The target is a tetratricopeptide repeat protein from Prolixibacter, possibly a single domain of it.

Target sequence: MNEKLTKAKEAYERGELEEVFSILNNDEINELDSTVNMLLGMSYYKMQEWGKALNCFNAVVSVEPENKNAKGYIDMIQNILKFYHKDRYNP

Starting nanobody, numbered sequentially along the chain: QVQLQESGGGLVQPGGSLRLSCAASGSISSLDPVGWYRQAPGKQREPVAISITRRKQRYAEPVKGRFTISRDNAQNKVYLQMNSLKPEDTAVYYCWLFLHDPASSSWGQGTQVTVSS

Backbone model:
């Protein structure tokens, strides 16, 4: 498990986002792990998949309410989403 | 750490033009979105323009066709060209750099734009 996370982090740092998803999408435990959700969220953010990224970071905050990094991403995404909806913002 | 400094604001008559500049103290990746926001007294900070990539921009409806965002990543600068200015454009204008590391982002002091007849 830790080796998969290390390899996924290295792929992320190289910008190989498809490899990140290939490594992480094969394990049911991935949906509950805040470290996995942080990495998936950051990868979706780089792909500009704002809704998917937001879902990942919300999952992190639901387990780790004090996670400042996840909160920071949520804030950034919400500010970006203000450009997509005139009358309301889609979290 | 990246710090942002806005400039280019001032007093202008309706119909006039201004060009705002945002200087970054560190390197700006061509992949990071950059945006402009504004805040009038007593109102919430609202979106103005965003450069998602060099080729993808979005604008708030009140400024479409009048404002243009651009960037010069080699000089670590972002610009907002504002034409056909209206009194309702009066606000403090802020730039924002959307980094892959939120801890490196902060709002600057902003630059005041006043449109008055």
């Amino acid at each position: 498990m830790n080796e998969k996370l290390t390899k996924a982090k290295e792929a992320y740092e190289r910008g190989e986002l498809e490899e990140v998803f290939s490594i992480l999408n094969n394990d049911e435990i991935n949906e509950l792990d805040s470290t996995v959700n942080m990495l998936l969220g950051m990868s979706y953010y780089k792909m500009q998949e704002w809704g998917k990224a937001l879902n990942c970071f919300n999952a992190v905050v639901s387990v780790e309410p004090e996670n400042k990094n996840a909160k920071g991403y949520i804030d950034m995404i919400q500010n970006i989403l203000k450009f997509y909806h005139k009358d309301r913002y889609n979290p | 750490q990246v710090q942002l400094q806005e400039s280019g604001g001032g007093l202008v008559q309706p119909g006039g033009s201004l060009r705002l500049s945002c200087a970054a103290s560190g390197s700006i990746s061509s992949l990071d979105p950059v945006g402009w926001y504004r805040q009038a007294p007593g109102k919430q900070r609202e979106p103005v323009a965003i450069s998602i990539t060099r080729r993808k921009q979005r604008y708030a409806e009140p400024v479409k066709g009048r404002f243009t965002i651009s960037r010069d990543n080699a000089q670590n600068k972002v610009y907002l060209q504002m034409n056909s200015l209206k009194p309702e454009d009066t606000a403090v204008y802020y730039c924002w750099l959307f980094l892959h590391d939120p801890a490196s982002s902060s709002w600057g002091q902003g630059t005041q734009v006043t449109v008055s007849s």

All structures and binding effects here were computed rather than measured, and may be mistaken.

## Y59W + H100W + A103P

The binder's H100, in CDR3, lay against the target's K46 and made a backbone hydrogen bond to its Y73. Y59 in CDR2 and A103 in CDR3 had no steady contacts. This variant was predicted to bind far more strongly than the starting nanobody and became the working design.

The binder shifted on the target. W100 packed against Y45 and Y73, P103 met N69, G72 and Y73, and W59 grazed F83. A broader ring and a stiffer loop plausibly suited this aromatic patch, though the three changes shared the credit.

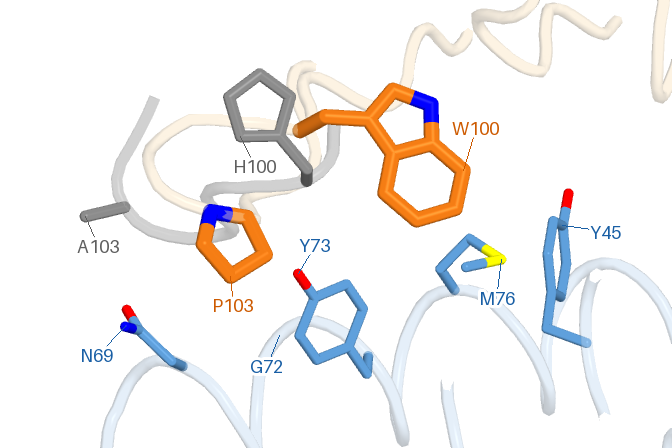
H100W and A103P near the target's Y45, N69, G72 and Y73, with old side chains gray, new ones orange and target residues blue. The close-ups each come from a single predicted structure, whose polar contacts are dashed; the description keeps to bonds found in a majority of the models.

## I50T + F98E + P102F

I50 in CDR2 rested on the target's I80 and F83. In CDR3, F98 covered the target's G72, Y73 and M76, while P102 brushed N69. Introducing these changes was predicted to lower binding sharply.

No reliable pose emerged. Putting polar and charged groups onto two largely hydrophobic patches was a likely cause.

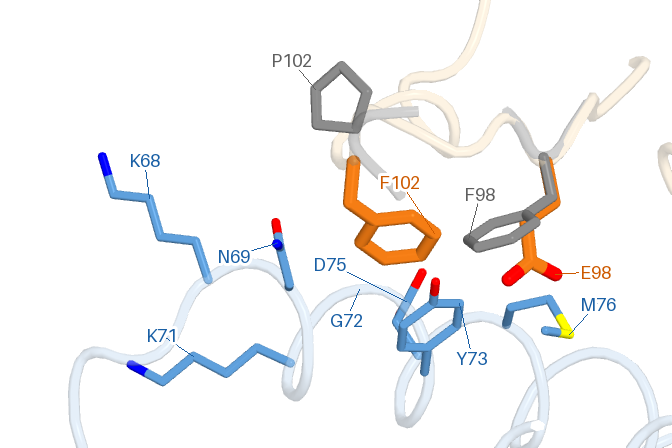
F98E and P102F overlaid on the working design's pose, near the target's N69, G72, Y73 and M76.

## F98P + P103L + S105Y

Alongside F98, this variant changed two more CDR3 residues: P103, which lay on the target's N69, G72 and Y73, and S105, which hydrogen-bonded to its D75. Our model estimated that binding fell steeply.

The binder could not be placed with confidence. Removing the aromatic ring and relocating a proline may have both shrunk and reshaped the loop's binding surface.

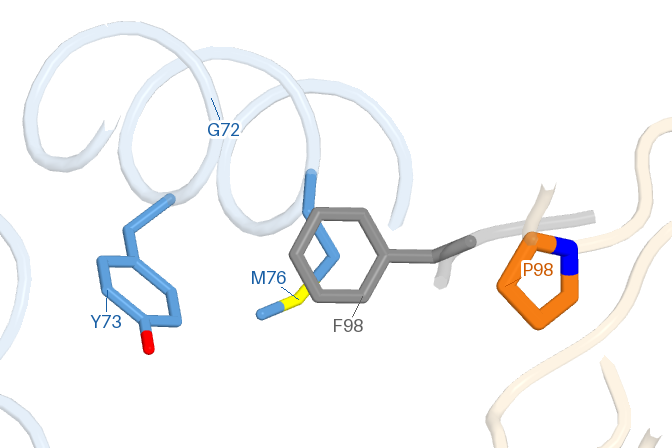
F98P overlaid on the working design's pose, beside the target's G72, Y73 and M76.

## P103A

This change restored the original alanine where the CDR3 proline met the target's N69, G72 and Y73. The variant was predicted to bind far more weakly than the working design.

Its pose was uncertain. As a lone change, it showed how much the working design relied on P103, probably because the ring both supplies packing surface and restrains the backbone.

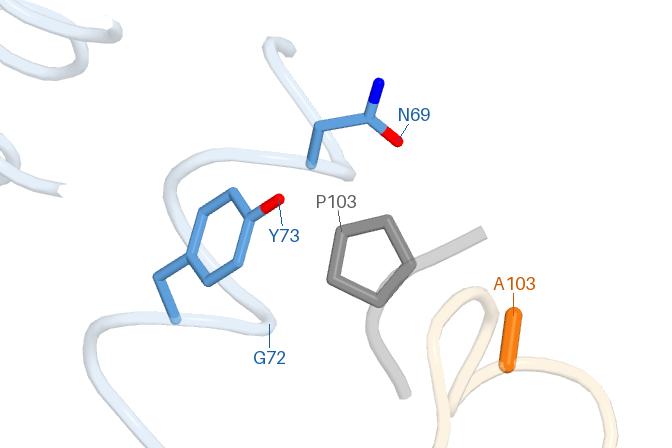
P103A overlaid on the working design's pose, beside the target's N69, G72 and Y73.

## R58K + W100H + P103A

R58 in CDR2 packed against the target's F83 and Y84 and hydrogen-bonded to the F83 backbone. W100 and P103 flanked the target's Y73. Introducing lysine and the two original CDR3 residues was expected to reduce binding greatly.

K58 kept the packing but lost the hydrogen bond, and neither H100 nor A103 held a steady contact. Losing P103 might alone have explained the drop.

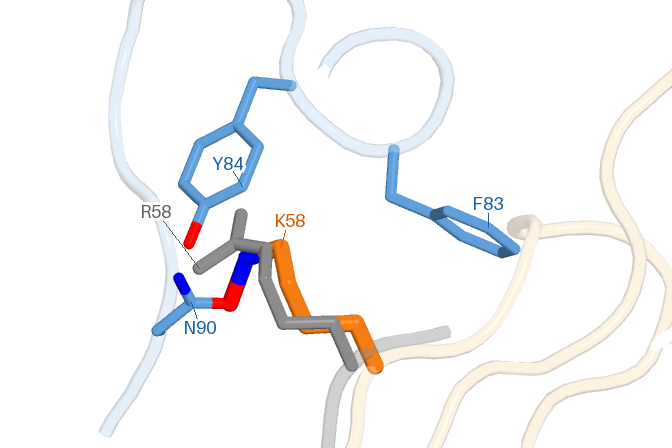
R58K beside the target's F83, Y84 and N90.

## I50F + F98H + S105I

I50 and F98 sat on the target's hydrophobic surface around I80 and M76, respectively, and S105 bonded to its D75. Our model estimated that these changes severely diminished binding.

No convincing complex formed. Histidine is more polar than phenylalanine, isoleucine has no hydroxyl to offer D75, and a ring at 50 may have been too bulky.

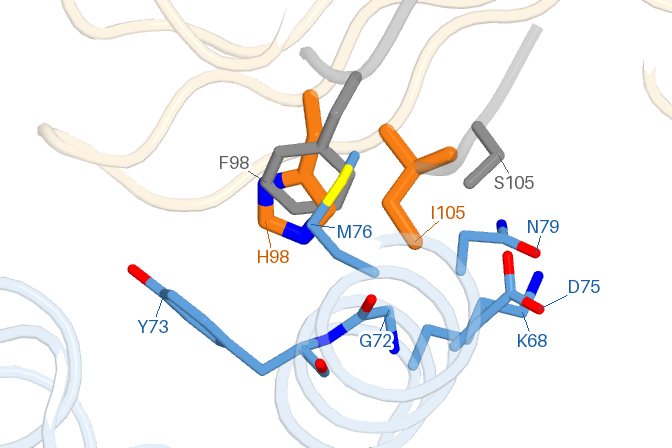
F98H and S105I near the target's G72, Y73, D75 and M76.

## W96L + F98L + S105D

W96 in CDR3 lay across the target's M76 and N79, close to the patch under F98 and to S105's partner, D75. The variant's predicted binding was much weaker than the working design's.

It found no dependable pose. Two leucines probably covered less surface than the rings had, and aspartate at 105 risked repelling D75.

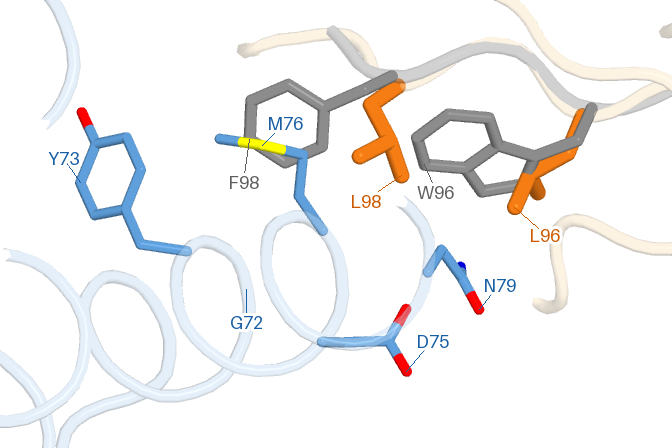
F98L and W96L overlaid on the working design's pose, near the target's Y73, M76 and N79.

## F98L + W100F + P103G

All three original CDR3 residues touched the target's Y73, with W100 also reaching Y45. Introducing these smaller side chains was predicted to weaken binding drastically.

The model could not settle on a pose. Each change removed packing surface, and glycine probably loosened the loop as well.

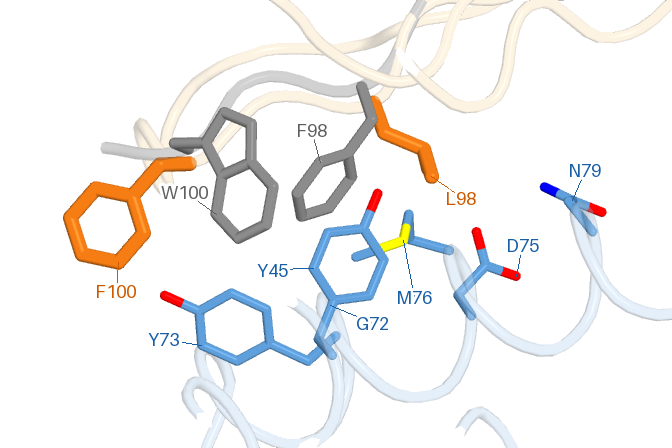
W100F and F98L overlaid on the working design's pose, near the target's Y45, Y73 and M76.

## R58S + F98H + P103L

R58 held the target's F83 and Y84, while F98 and P103 shared its G72 and Y73. Our model estimated a large loss of binding from these changes.

Again there was no trustworthy pose. Both ends of the interface had been altered, so no single change could be blamed.

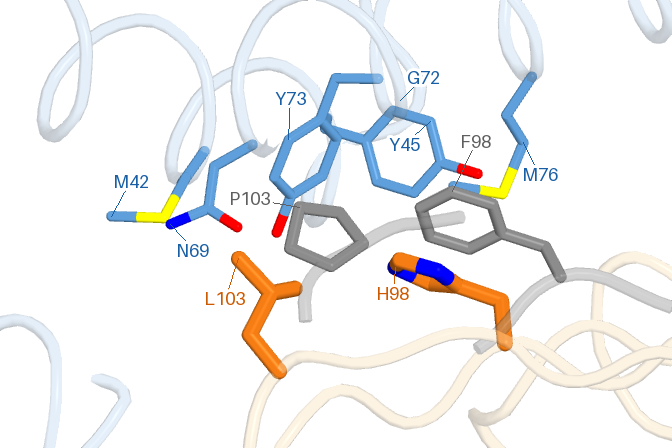
F98H and P103L near the target's N69, G72, Y73 and M76.

## P33V

P33 in CDR1 packed against the target's M76. The valine variant was predicted to bind more strongly and became the working design.

V33 itself only skimmed the target's Y45, but the binder's W100 gained packing against M42 and a backbone hydrogen bond to Y73. The benefit may therefore have been indirect, with valine letting CDR3 settle more closely.

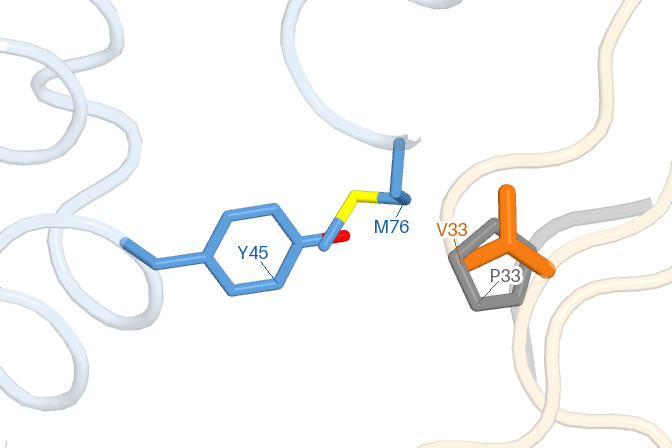
P33V beside the target's Y45 and M76.

## P103I

This variant put a branched hydrophobic side chain where the CDR3 proline touched the target's N69, G72 and Y73. Introducing it was expected to lower binding.

I103 retained N69 and Y73 but lost G72, and the binder's W100 gave up both of its newly gained contacts. As with alanine, this suggested that proline helped shape the loop in a way that hydrophobic surface alone could not.

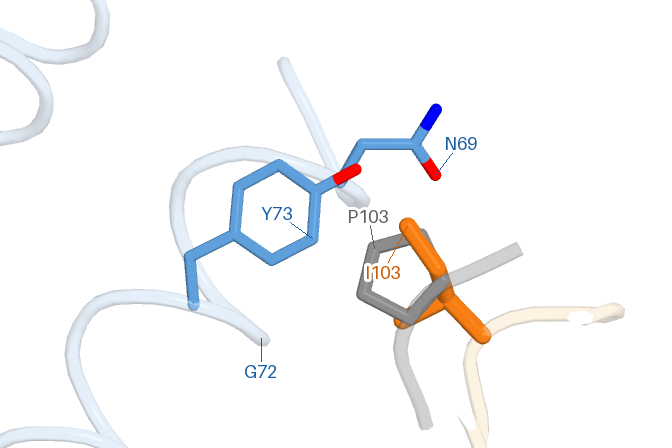
P103I beside the target's N69, G72 and Y73.

## R58F

In the current working design, R58 in CDR2 lay along the target's F83 and Y84. Our model estimated that phenylalanine here diminished binding.

F58 kept both partners, and the binder's W100 even added a hydrogen bond to the target's Y12. The contacts did not explain the loss.

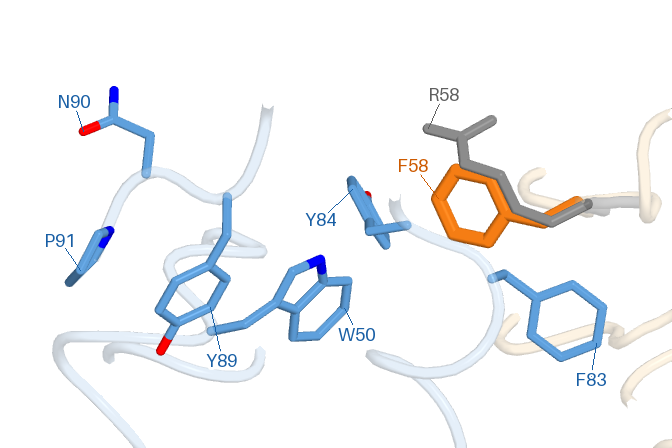
R58F near the target's W50, F83 and Y84.

## R58I + W96P + F98L

R58 rested on the target's F83 and Y84, and the CDR3 rings of W96 and F98 shared its M76. This variant was predicted to bind far more weakly than the working design.

Its placement was unreliable. Both rings over M76 were gone, and proline at 96 may have distorted the strand leading into CDR3.

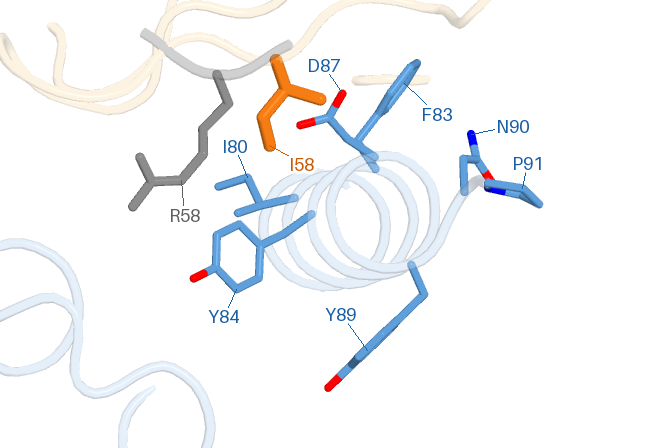
R58I overlaid on the working design's pose, near the target's I80, F83 and Y84.

## P102E

P102 in CDR3 made only glancing contact with the target's N69. Introducing glutamate was predicted to leave binding about the same, and the working design was kept.

E102 touched N69 just as lightly. Unlike its neighbor P103, this proline appeared dispensable, probably because it sat at the edge of the interface, where a charge could stay in water.

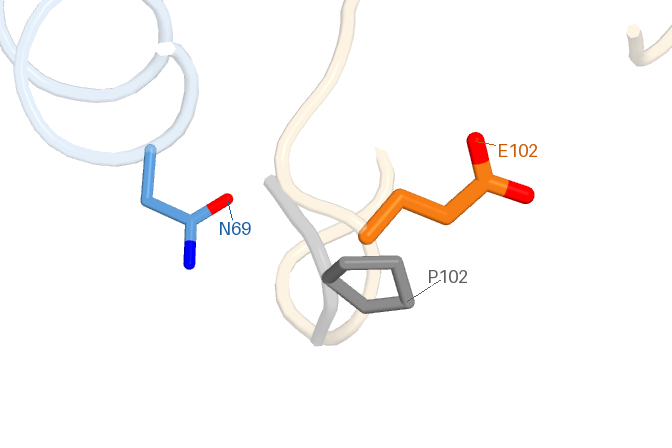
P102E beside the target's N69.

## L31E + R58L + P102E

L31 in CDR1 had no steady contact, R58 lay on the target's F83 and Y84, and P102 grazed its N69. Our model estimated that the combination boosted binding, making it the working design.

E31 formed a salt bridge with the target's K46, L58 kept both aromatic partners, and E102 remained peripheral. Since P102E had been neutral alone, the gain probably came from the new charge pair, the leucine or both.

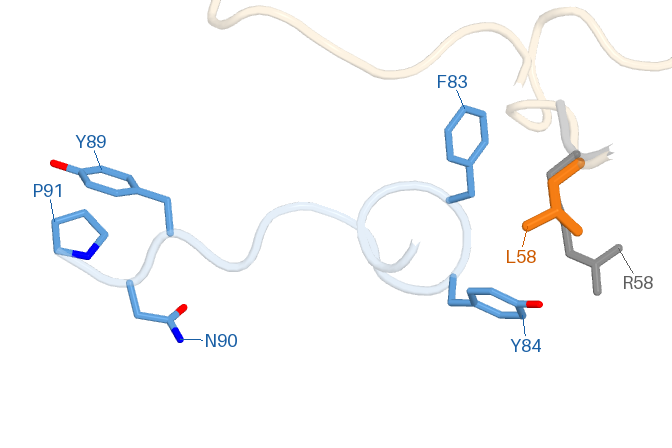
R58L near the target's F83, Y84 and Y89.

## I50V + K56H + L58G

These changes all fell in CDR2, where I50 touched the target's I80 and F83, K56 its loop residue Q48, and L58 its F83 and Y84. The variant was predicted to bind more weakly than the working design.

H56 hydrogen-bonded to Q48 and reached the target's W50, but V50 lost I80, and G58 kept only a trace of contact with F83. The lost hydrophobic packing likely outweighed what histidine added.

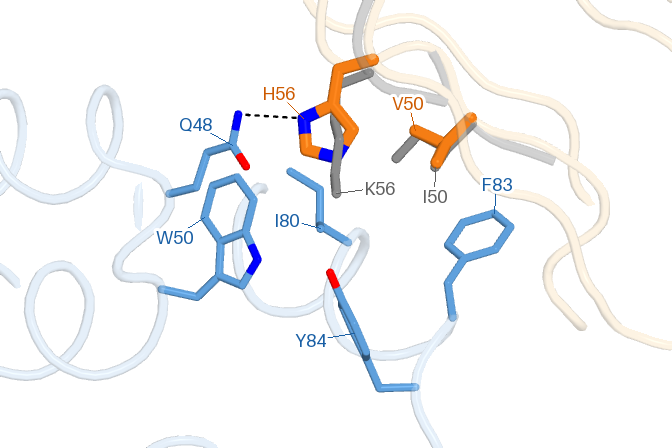
K56H and I50V near the target's Q48, W50, I80 and F83.

## What this target wants from a binder

The best design carried L31E + P33V + R58L + Y59W + H100W + P102E + A103P. Its modelled interface was confident, and its predicted binding was far stronger than the starting nanobody's.

Final sequence: QVQLQESGGGLVQPGGSLRLSCAASGSISSEDVVGWYRQAPGKQREPVAISITRRKQLWAEPVKGRFTISRDNAQNKVYLQMNSLKPEDTAVYYCWLFLWDEPSSSWGQGTQVTVSS

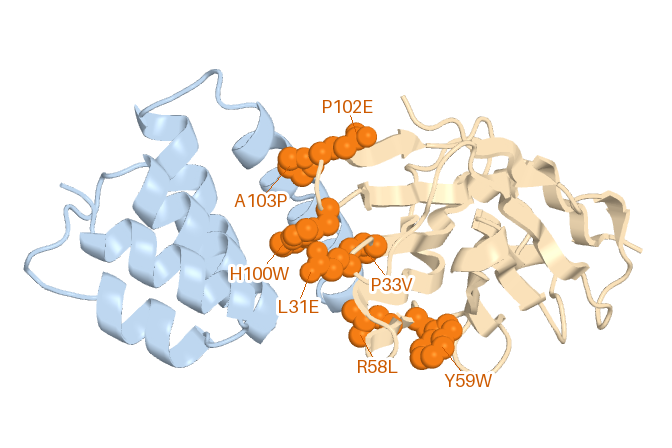
The final complex, with the target pale blue, the binder pale orange and side chains that differ from the start as orange spheres.

The predictions favor broad, mostly hydrophobic coverage of the target's helices. In CDR3, that means large aromatics at 96, 98 and 100, spanning the target's M42, Y45, Y73, M76 and N79, and proline at 103 against N69 and Y73. P103 has direct support from single changes. Every variant that replaced F98 fared far worse, though each carried other changes too.

Around the target's W50, I80, F83 and Y84, the favored design uses aliphatic side chains: I50, I52 and L58. Framework residues Y37 and P47 add packing on F83, and Y37 hydrogen-bonds to the N79 backbone. Valine is preferred over proline at 33. Polar side chains fit where they have a partner, as the binder's E31 does in K46 and its S105 in D75, while position 102 tolerates a charge.

The predictions argue against replacing P103, shrinking the CDR3 aromatics or making them polar, trimming both 50 and 58, and placing phenylalanine at 58.